# Designing a nanobody against a Nocardia ATP-binding protein

The target is an ATP-binding protein from Nocardia, or possibly one domain of it: MSEWISRPATETRVVGVRVPADLSQLTMLRALAETVSLIAEFAVDEVTDIRVALDEVATALIVAALPDGAVECEFEFDERGIKVRAESVVTVPDALDEHGFAWQVLATITEDLAAQRKPFDSDLGGYPISVEFSQLRTGSGPR

The starting nanobody, numbered sequentially along its chain, is: QVQLQESGGGLVQAGGSLRLSCAASGNTEDFLLVGWYRQAPGKEREFVAAILPPGSAFYADSVKGRFTISRDNAKNTVYLQMNSLKPEDTAVYYCASGAGLYWGQGTQVTVSS

A model of the two together, with the target as the first chain:
Amino acid sequence: MSEWISRPATETRVVGVRVPADLSQLTMLRALAETVSLIAEFAVDEVTDIRVALDEVATALIVAALPDGAVECEFEFDERGIKVRAESVVTVPDALDEHGFAWQVLATITEDLAAQRKPFDSDLGGYPISVEFSQLRTGSGPR
Amino acid sequence: QVQLQESGGGLVQAGGSLRLSCAASGNTEDFLLVGWYRQAPGKEREFVAAILPPGSAFYADSVKGRFTISRDNAKNTVYLQMNSLKPEDTAVYYCASGAGLYWGQGTQVTVSS
């Protein structure tokens, strides 16, 4: 049995935000990513990696978002690590270039980087997209 | 918004060296993951090198061992040292940031044989 399942229960915390899909909102998203990562006690380089990853993903989603659209970001974290999810509804099916080198860099500095794309949704007027990545904290507790 | 200005391009003989600079101004919060890209006439723009704020660097296979990317965060500037240049390195070199949203004007590098 994994020791961390049994003691002491570290409760997973969730913080989320929904902002207009506007480049001016990147300051808030960056600040939130940094703040959550510091609360989760990541090392400085890990905080920087999480902030860079969020910045790259959120920027791509904002640029591709529907007119008057929004970007939602959710941070799920505990003493072991963080999971970040960014979501929007975009104007084109091929938004977010997974073949570009920025994606490859993000895959190197994060874990479980993935995008989920849905087909055109007539009720939403666009293509729903979700991007996730995670990071384990250096020196995190027992497994 | 960040504005990017490349400099340092020029004409050089094969085997020579050049150093490119990318200076950022304006909202430097957008100057995090910075990359160099190049585009030869009639070809797609291709990745050359990238650097993270702490200094970790990434390179295309075609330039590994010959090119070195570095940054000076106090000056908001990224550099590309290009050594052992080959004619196939001839291209316009672009600096980019902000998930490819912000690009410089480009600087021409021409390597003669």
């Amino acid at each position: 049995m994994s020791e961390w399942i049994s003691r002491p229960a570290t409760e997973t915390r969730v913080v989320g935000v929904r902002v207009p899909a506007d480049l001016s909102q990147l300051t808030m998203l960056r600040a939130l990513a940094e703040t959550v990562s510091l609360i989760a006690e990541f090392a400085v380089d890990e905080v920087t990696d999480i902030r860079v990853a969020l910045d790259e993903v959120a920027t791509a989603l904002i640029v591709a978002a529907l007119p008057d659209g929004a970007v939602e970001c959710e941070f799920e974290f505990d003493e072991r690590g963080i999971k970040v999810r960014a979501e929007s509804v975009v104007t084109v099916p091929d938004a977010l270039d997974e073949h570009g080198f920025a994606w490859q860099v993000l895959a190197t500095i994060t874990e479980d980087l993935a995008a989920q794309r849905k087909p055109f949704d007539s009720d939403l007027g666009g293509y729903p997209i979700s991007v996730e990545f995670s990071q384990l904290r250096t020196g995190s507790g027992p497994r | 918004q960040v504005q990017l200005q490349e400099s340092g391009g020029g004409l050089v003989q094969a085997g020579g060296s050049l150093r490119l600079s990318c200076a950022a101004s304006g909202n430097t919060e957008d100057f995090l993951l910075v990359g160099w890209y190049r585009q030869a006439p009639g070809k797609e723009r291709e990745f050359v090198a990238a650097i993270l704020p702490p200094g970790s660097a990434f390179y295309a296979d075609s330039v590994k061992g010959r090119f070195t990317i570095s940054r000076d965060n106090a000056k908001n500037t990224v550099y590309l040292q290009m050594n052992s240049l080959k004619p196939e390195d001839t291209a316009v070199y672009y600096c980019a940031s902000g998930a490819g949203l912000y690009w410089g004007q480009g600087t021409q590098v021409t390597v003669s044989s």

All structures and binding outcomes here are computed, not measured.

## The CDR2 aromatic contact

What happens when the binder changes F to A at position 58?

The candidate ranks far worse, and the starting design remains the current lead. F58 lies against target F101, V105 and T108, whereas alanine leaves the binder without a reliably predicted pose. The ring probably anchors it on a hydrophobic patch that a methyl group cannot cover.

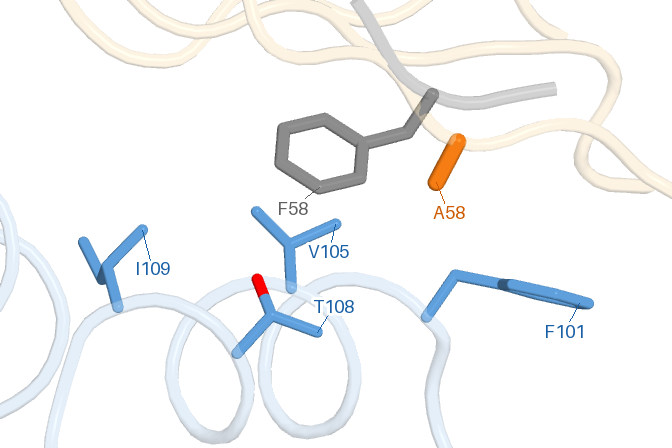
F to A at position 58, with the old side chain gray, the new one orange, and target F101, V105, T108 and I109 blue. Only one of the repeated predictions is pictured each time, with dashes for its possible hydrogen bonds; some don't hold up in repeat predictions, and the text doesn't count them.

## CDR3 along the target helix

How does G to A at position 98 fare together with A to L at position 99?

The pair comes out behind in the prediction and is dropped. Binder position 98 only grazes the target either way. A99 touches target E56 and T59 and hydrogen-bonds to E56 through its backbone, while leucine reaches instead to target A60, L96, A102, W103 and L106. The pose shifts, making some new contacts but separating binder L32 from target D55 and binder P53 from target T48. That rearrangement may cost more than the added hydrophobic contact returns.

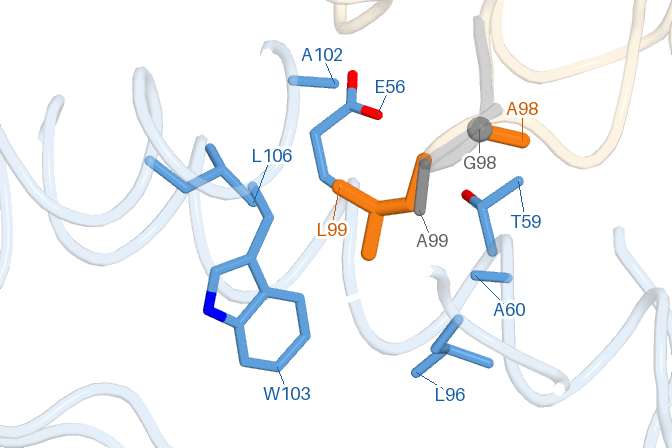
G to A at position 98 and A to L at position 99 near target E56, A60 and W103, with the old binder laid onto the new pose.

What is the effect of L to F at position 101 of the binder?

It is predicted to impair binding, so leucine stays. L101 nestles among target L23, T59 and V63, but phenylalanine keeps only V63. A branched side chain seems to fit this surface better than a flat ring.

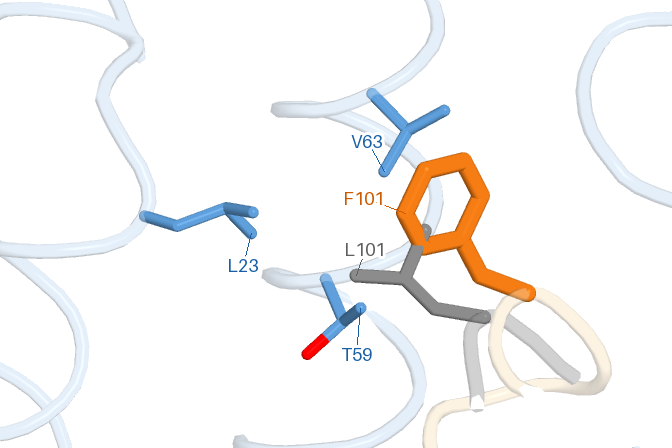
L to F at position 101, beside target L23, T59 and V63.

Where does G to K at position 98 leave the design?

It comes out ahead in the prediction and becomes the current lead. Glycine scarcely reaches target E56 and T59, while lysine lies along target D55 and T59, forming a salt bridge to the former and a hydrogen bond to the latter. These gains apparently outweigh the nearby positive charge of target R30 and some lost packing by binder L52 and A99.

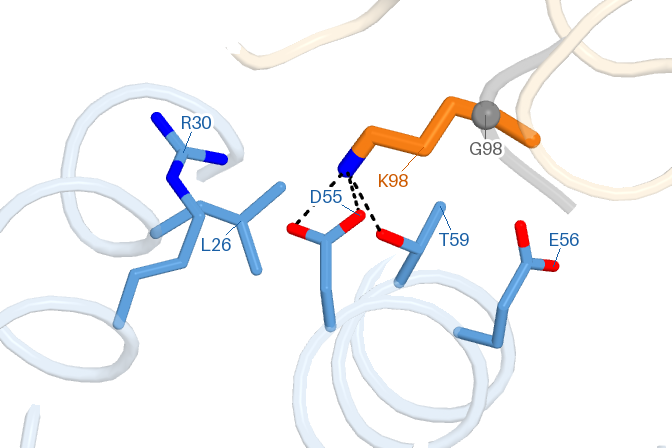
G to K at position 98, with target R30, D55, E56 and T59.

## CDR1 and its neighbours

What follows from D to Y at position 30 combined with K to G at position 98?

The predicted effect is strongly negative, and neither change is kept. Binder D30 trades its salt bridge with target R30 for tyrosine packing against target L26 and R30, while glycine gives up the lysine's bonds to target D55 and T59. Undoing the earlier lysine gain probably explains part of the drop, but the tyrosine's share is unknown.

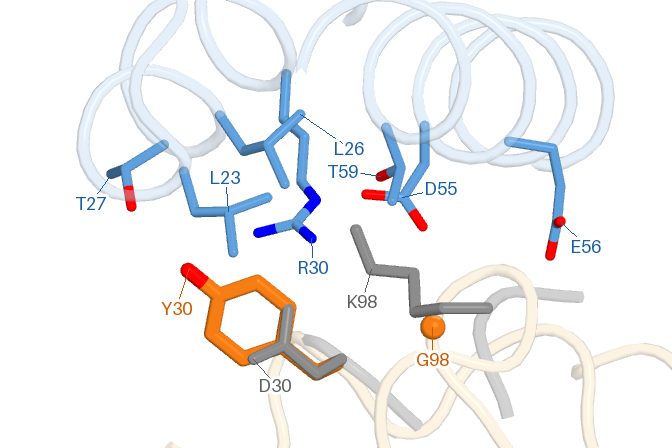
D to Y at position 30 and K to G at position 98, near target L26, R30, D55 and T59.

And if D to Y at position 30 comes with L to F at position 33?

This candidate ranks far worse than the current lead and is set aside. Y30 hydrogen-bonds to the backbone of target L23 in place of the salt bridge to target R30. F33 keeps the leucine's contacts with target E56, A102 and V105 and adds L106, but binder L32 and K98 no longer rest against target D55. Either the lost charge pair or crowding by the rings could be responsible.

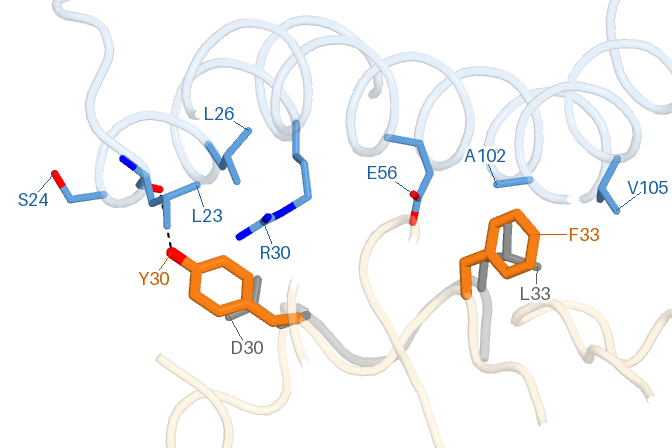
D to Y at position 30 and L to F at position 33, with target L23, R30, E56, A102 and V105.

How does the binder respond to L to W at position 32 plus Y to Q at position 102?

It falls far behind in the prediction, so both changes are discarded. L32 sits against target V52 and D55, and Y102 only brushes target L23. The candidate has no dependable pose to inspect. Tryptophan's bulk at the closer contact is the likelier cause, though the changes are not tested separately.

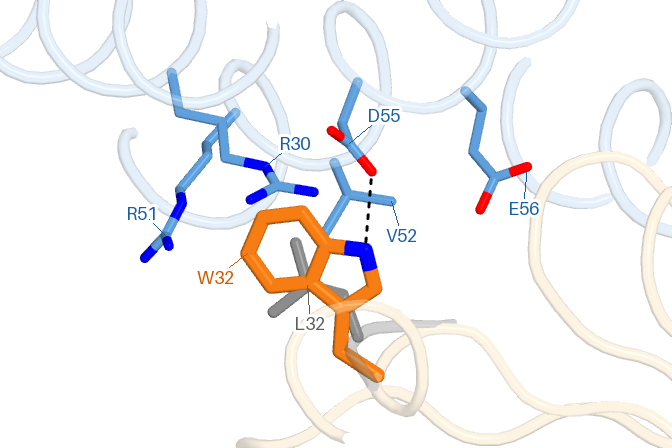
L to W at position 32, among target R30, R51, V52, D55 and E56.

What about L to F at position 32 with L to D at position 52?

Together they are predicted to impair binding severely, and the current lead stands. Again the binder cannot be placed with confidence. L52 in CDR2 normally covers target V105 and I109, a nonpolar surface where burying aspartate should be costly. A ring may also fit poorly where binder L32 meets target V52 and D55.

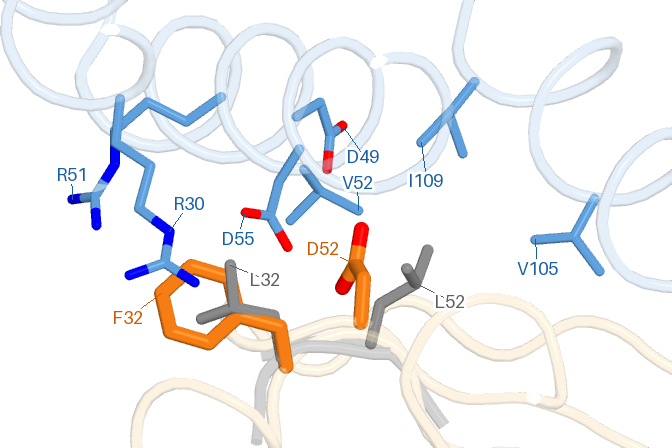
L to F at position 32 and L to D at position 52, with target V52, D55, V105 and I109.

## Loops around the helix from target T48 to E56

What does A to Q at position 99 do by itself?

The candidate ranks about the same and is not adopted. Binder A99 uses its backbone to hydrogen-bond with target E56. Glutamine instead bonds to both the side chain and backbone of E56 and touches target A102. The cost of ordering a flexible side chain and stripping away its water may cancel the gain.

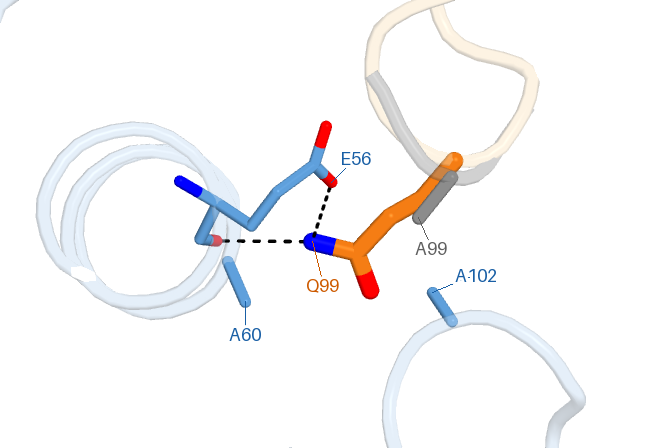
A to Q at position 99, beside target E56, A60 and A102.

How does P to E at position 53 compare with the current lead?

It ranks worse, and proline is retained. P53 in CDR2 fits against target T48 and V52, whereas glutamate merely skims T48. Binder L52 gains contact with target V52, but binder L32 and P54 lose theirs with target D55 and T48, respectively. Proline probably supplies both a compact nonpolar surface and a useful loop shape.

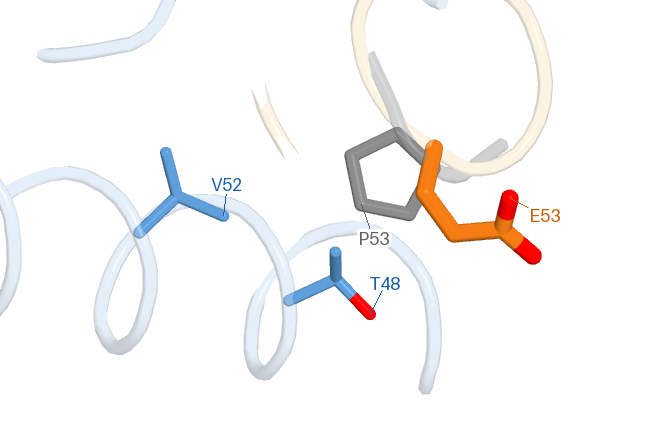
P to E at position 53, next to target T48 and V52.

Suppose T to P at position 28 accompanies A to Q at position 99: what then?

The predicted effect is positive, and both changes enter the current lead. Q99 again bonds with target E56 and touches target A102, while binder position 28 makes no lasting target contact before or after. Since glutamine alone makes little difference, the proline appears to matter, alone or in combination. It may stiffen CDR1, but the contacts do not explain the gain.

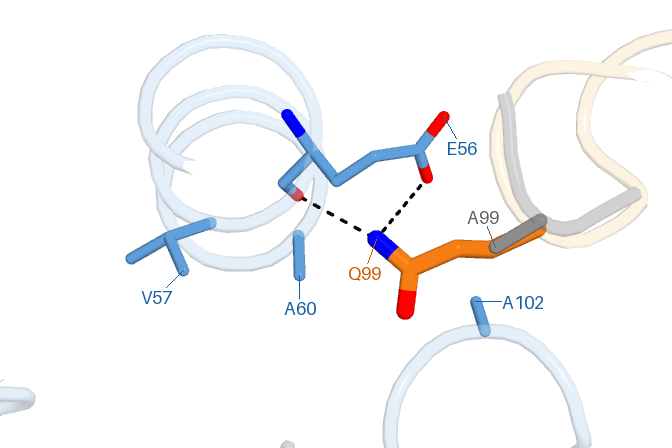
A to Q at position 99, with target E56, V57, A60 and A102.

## The charged and nonpolar contacts of CDR1

What comes of reversing a charge, E to R at position 29?

The candidate comes out far behind in the prediction, so glutamate stays. Binder E29 forms salt bridges with target R30 and R51. Arginine still touches R30 but loses those bridges and brings positive charge to a positive patch. Binder D30 picks up a salt bridge to target R30, which apparently cannot compensate.

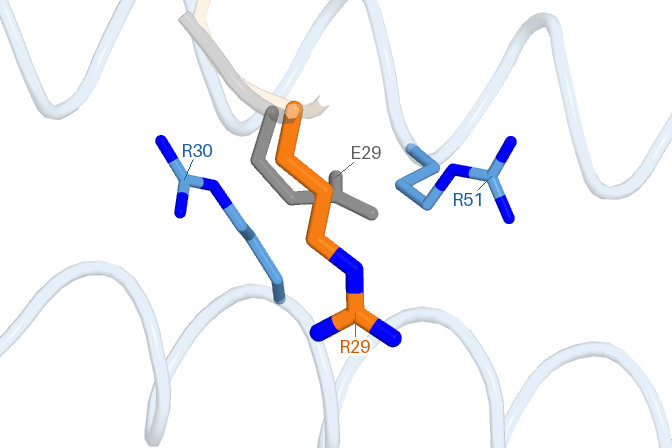
E to R at position 29, facing target R30 and R51.

How does L to Y at position 33 turn out?

It is predicted to impair binding greatly and is not kept. Tyrosine preserves the contacts with target E56 and A102 but loses V105, and binder L32 parts from target D55. That L32 contact also disappears in the candidate carrying F33, which suggests that a ring here displaces its neighbour.

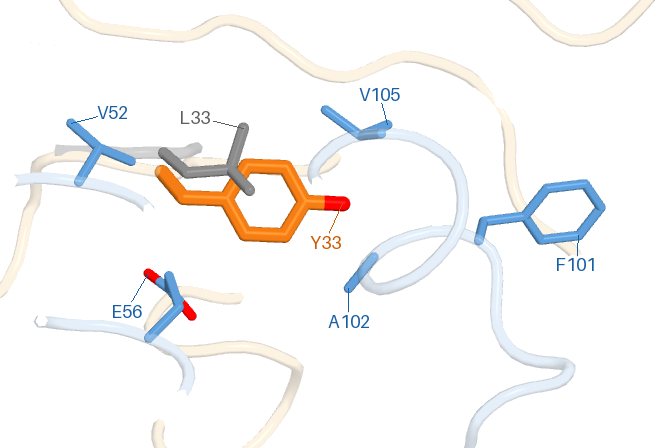
L to Y at position 33, among target V52, E56, F101, A102 and V105.

## Loop positions in and around the interface

What results from G to N at position 100?

This change is predicted to improve binding and joins the current lead. Neither residue at this CDR3 position holds a steady contact with the target, so the effect is probably indirect. Binder Q99 lets go of target A102, gaining contact with target T59 and a hydrogen bond from its own backbone to target E56. Binder P54 also reaches target D45. Replacing a flexible glycine may settle the loop in a more suitable shape.

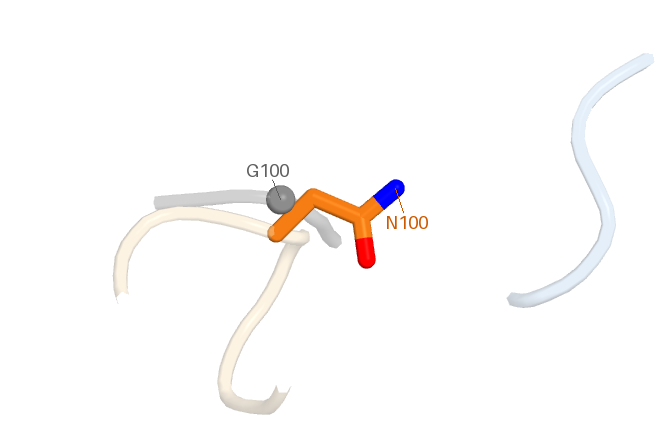
G to N at position 100, with no target residue close enough to be drawn.

Where does N to H at position 27, paired with P to S at position 53, place the design?

It ranks far worse, and neither change carries forward. Binder position 27 has no stable target contact in either form. Serine loses the proline's hold on target T48 and V52, and binder P54 slips off target D45. The earlier glutamate result points toward the missing proline, although histidine could contribute.

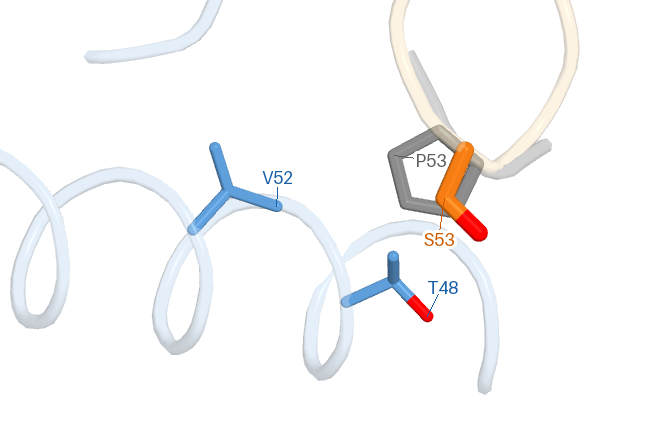
P to S at position 53, near target T48 and V52.

## Around target R30 and D55

What happens with E to T at position 29?

The predicted effect is negative, leaving the current lead in place. Threonine touches target R30 and hydrogen-bonds to it, but cannot reproduce the salt bridges to R30 and R51. Binder F58 also loses contact with target F101. The penalty is milder than with arginine, consistent with a site that prefers negative to neutral, and neutral to positive.

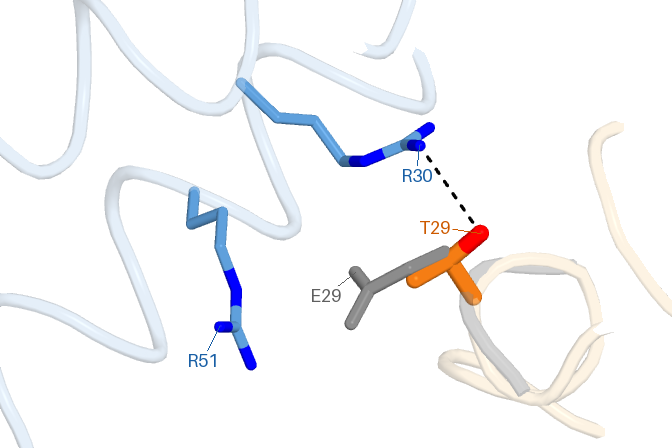
E to T at position 29, beside target R30 and R51.

How does the design fare with K to A at position 98?

It comes out far behind in the prediction, and lysine remains. Alanine removes the like charge near target R30, but forfeits the salt bridge to target D55 and hardly reaches target E56 and T59. Elsewhere, the salt bridge to target R30 passes from binder E29 to D30, and binder P54 loses target D45. As with glycine, a short, neutral residue seems unable to replace the lysine's reach and charge.

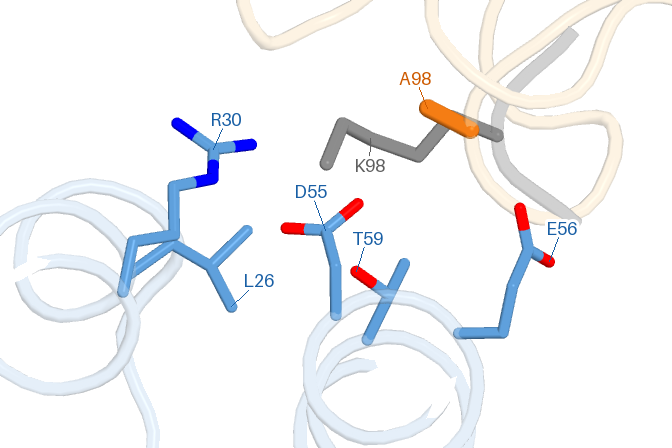
K to A at position 98, with target R30, D55, E56 and T59.

## The whole interface

The best design overall ranks far better than the start and has a confidently predicted interface. It carries T to P at position 28, G to K at position 98, A to Q at position 99 and G to N at position 100.

Its sequence is: QVQLQESGGGLVQAGGSLRLSCAASGNPEDFLLVGWYRQAPGKEREFVAAILPPGSAFYADSVKGRFTISRDNAKNTVYLQMNSLKPEDTAVYYCASKQNLYWGQGTQVTVSS

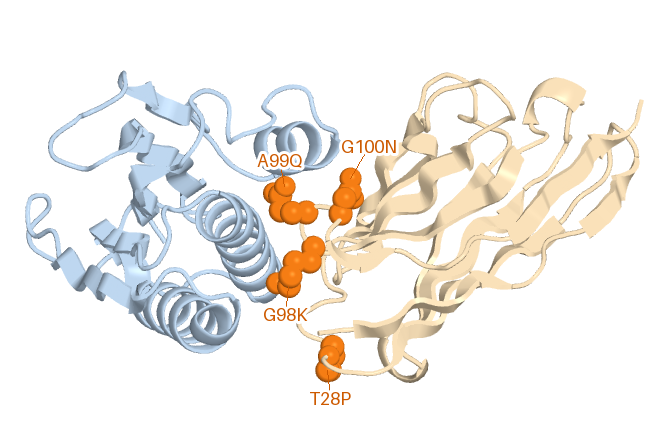
The final complex, with the target pale blue, the binder pale orange and the side chains that differ from the start as orange spheres.

The predictions favor a binder that matches neighbouring, opposite charges on this target: an acidic residue at position 29 for target R30 and R51, and a long basic one at position 98 for target D55. Binder Q99 adds hydrogen bonds with target E56, though it shows no predicted benefit alone. P28 and N100 are favored in its company, perhaps for shaping their loops.

The favored nonpolar contacts are an aromatic ring at binder position 58 over target F101, V105 and T108, proline at position 53 against target T48 and V52, and leucines at positions 32, 33, 52 and 101. The predictions argue against shrinking binder F58 or K98, removing or reversing the charge of E29, replacing P53, or putting aromatic rings at positions 33 and 101. Large rings at position 32, tyrosine at 30, aspartate at 52 and leucine at 99 also look best avoided, though that evidence comes only from paired changes.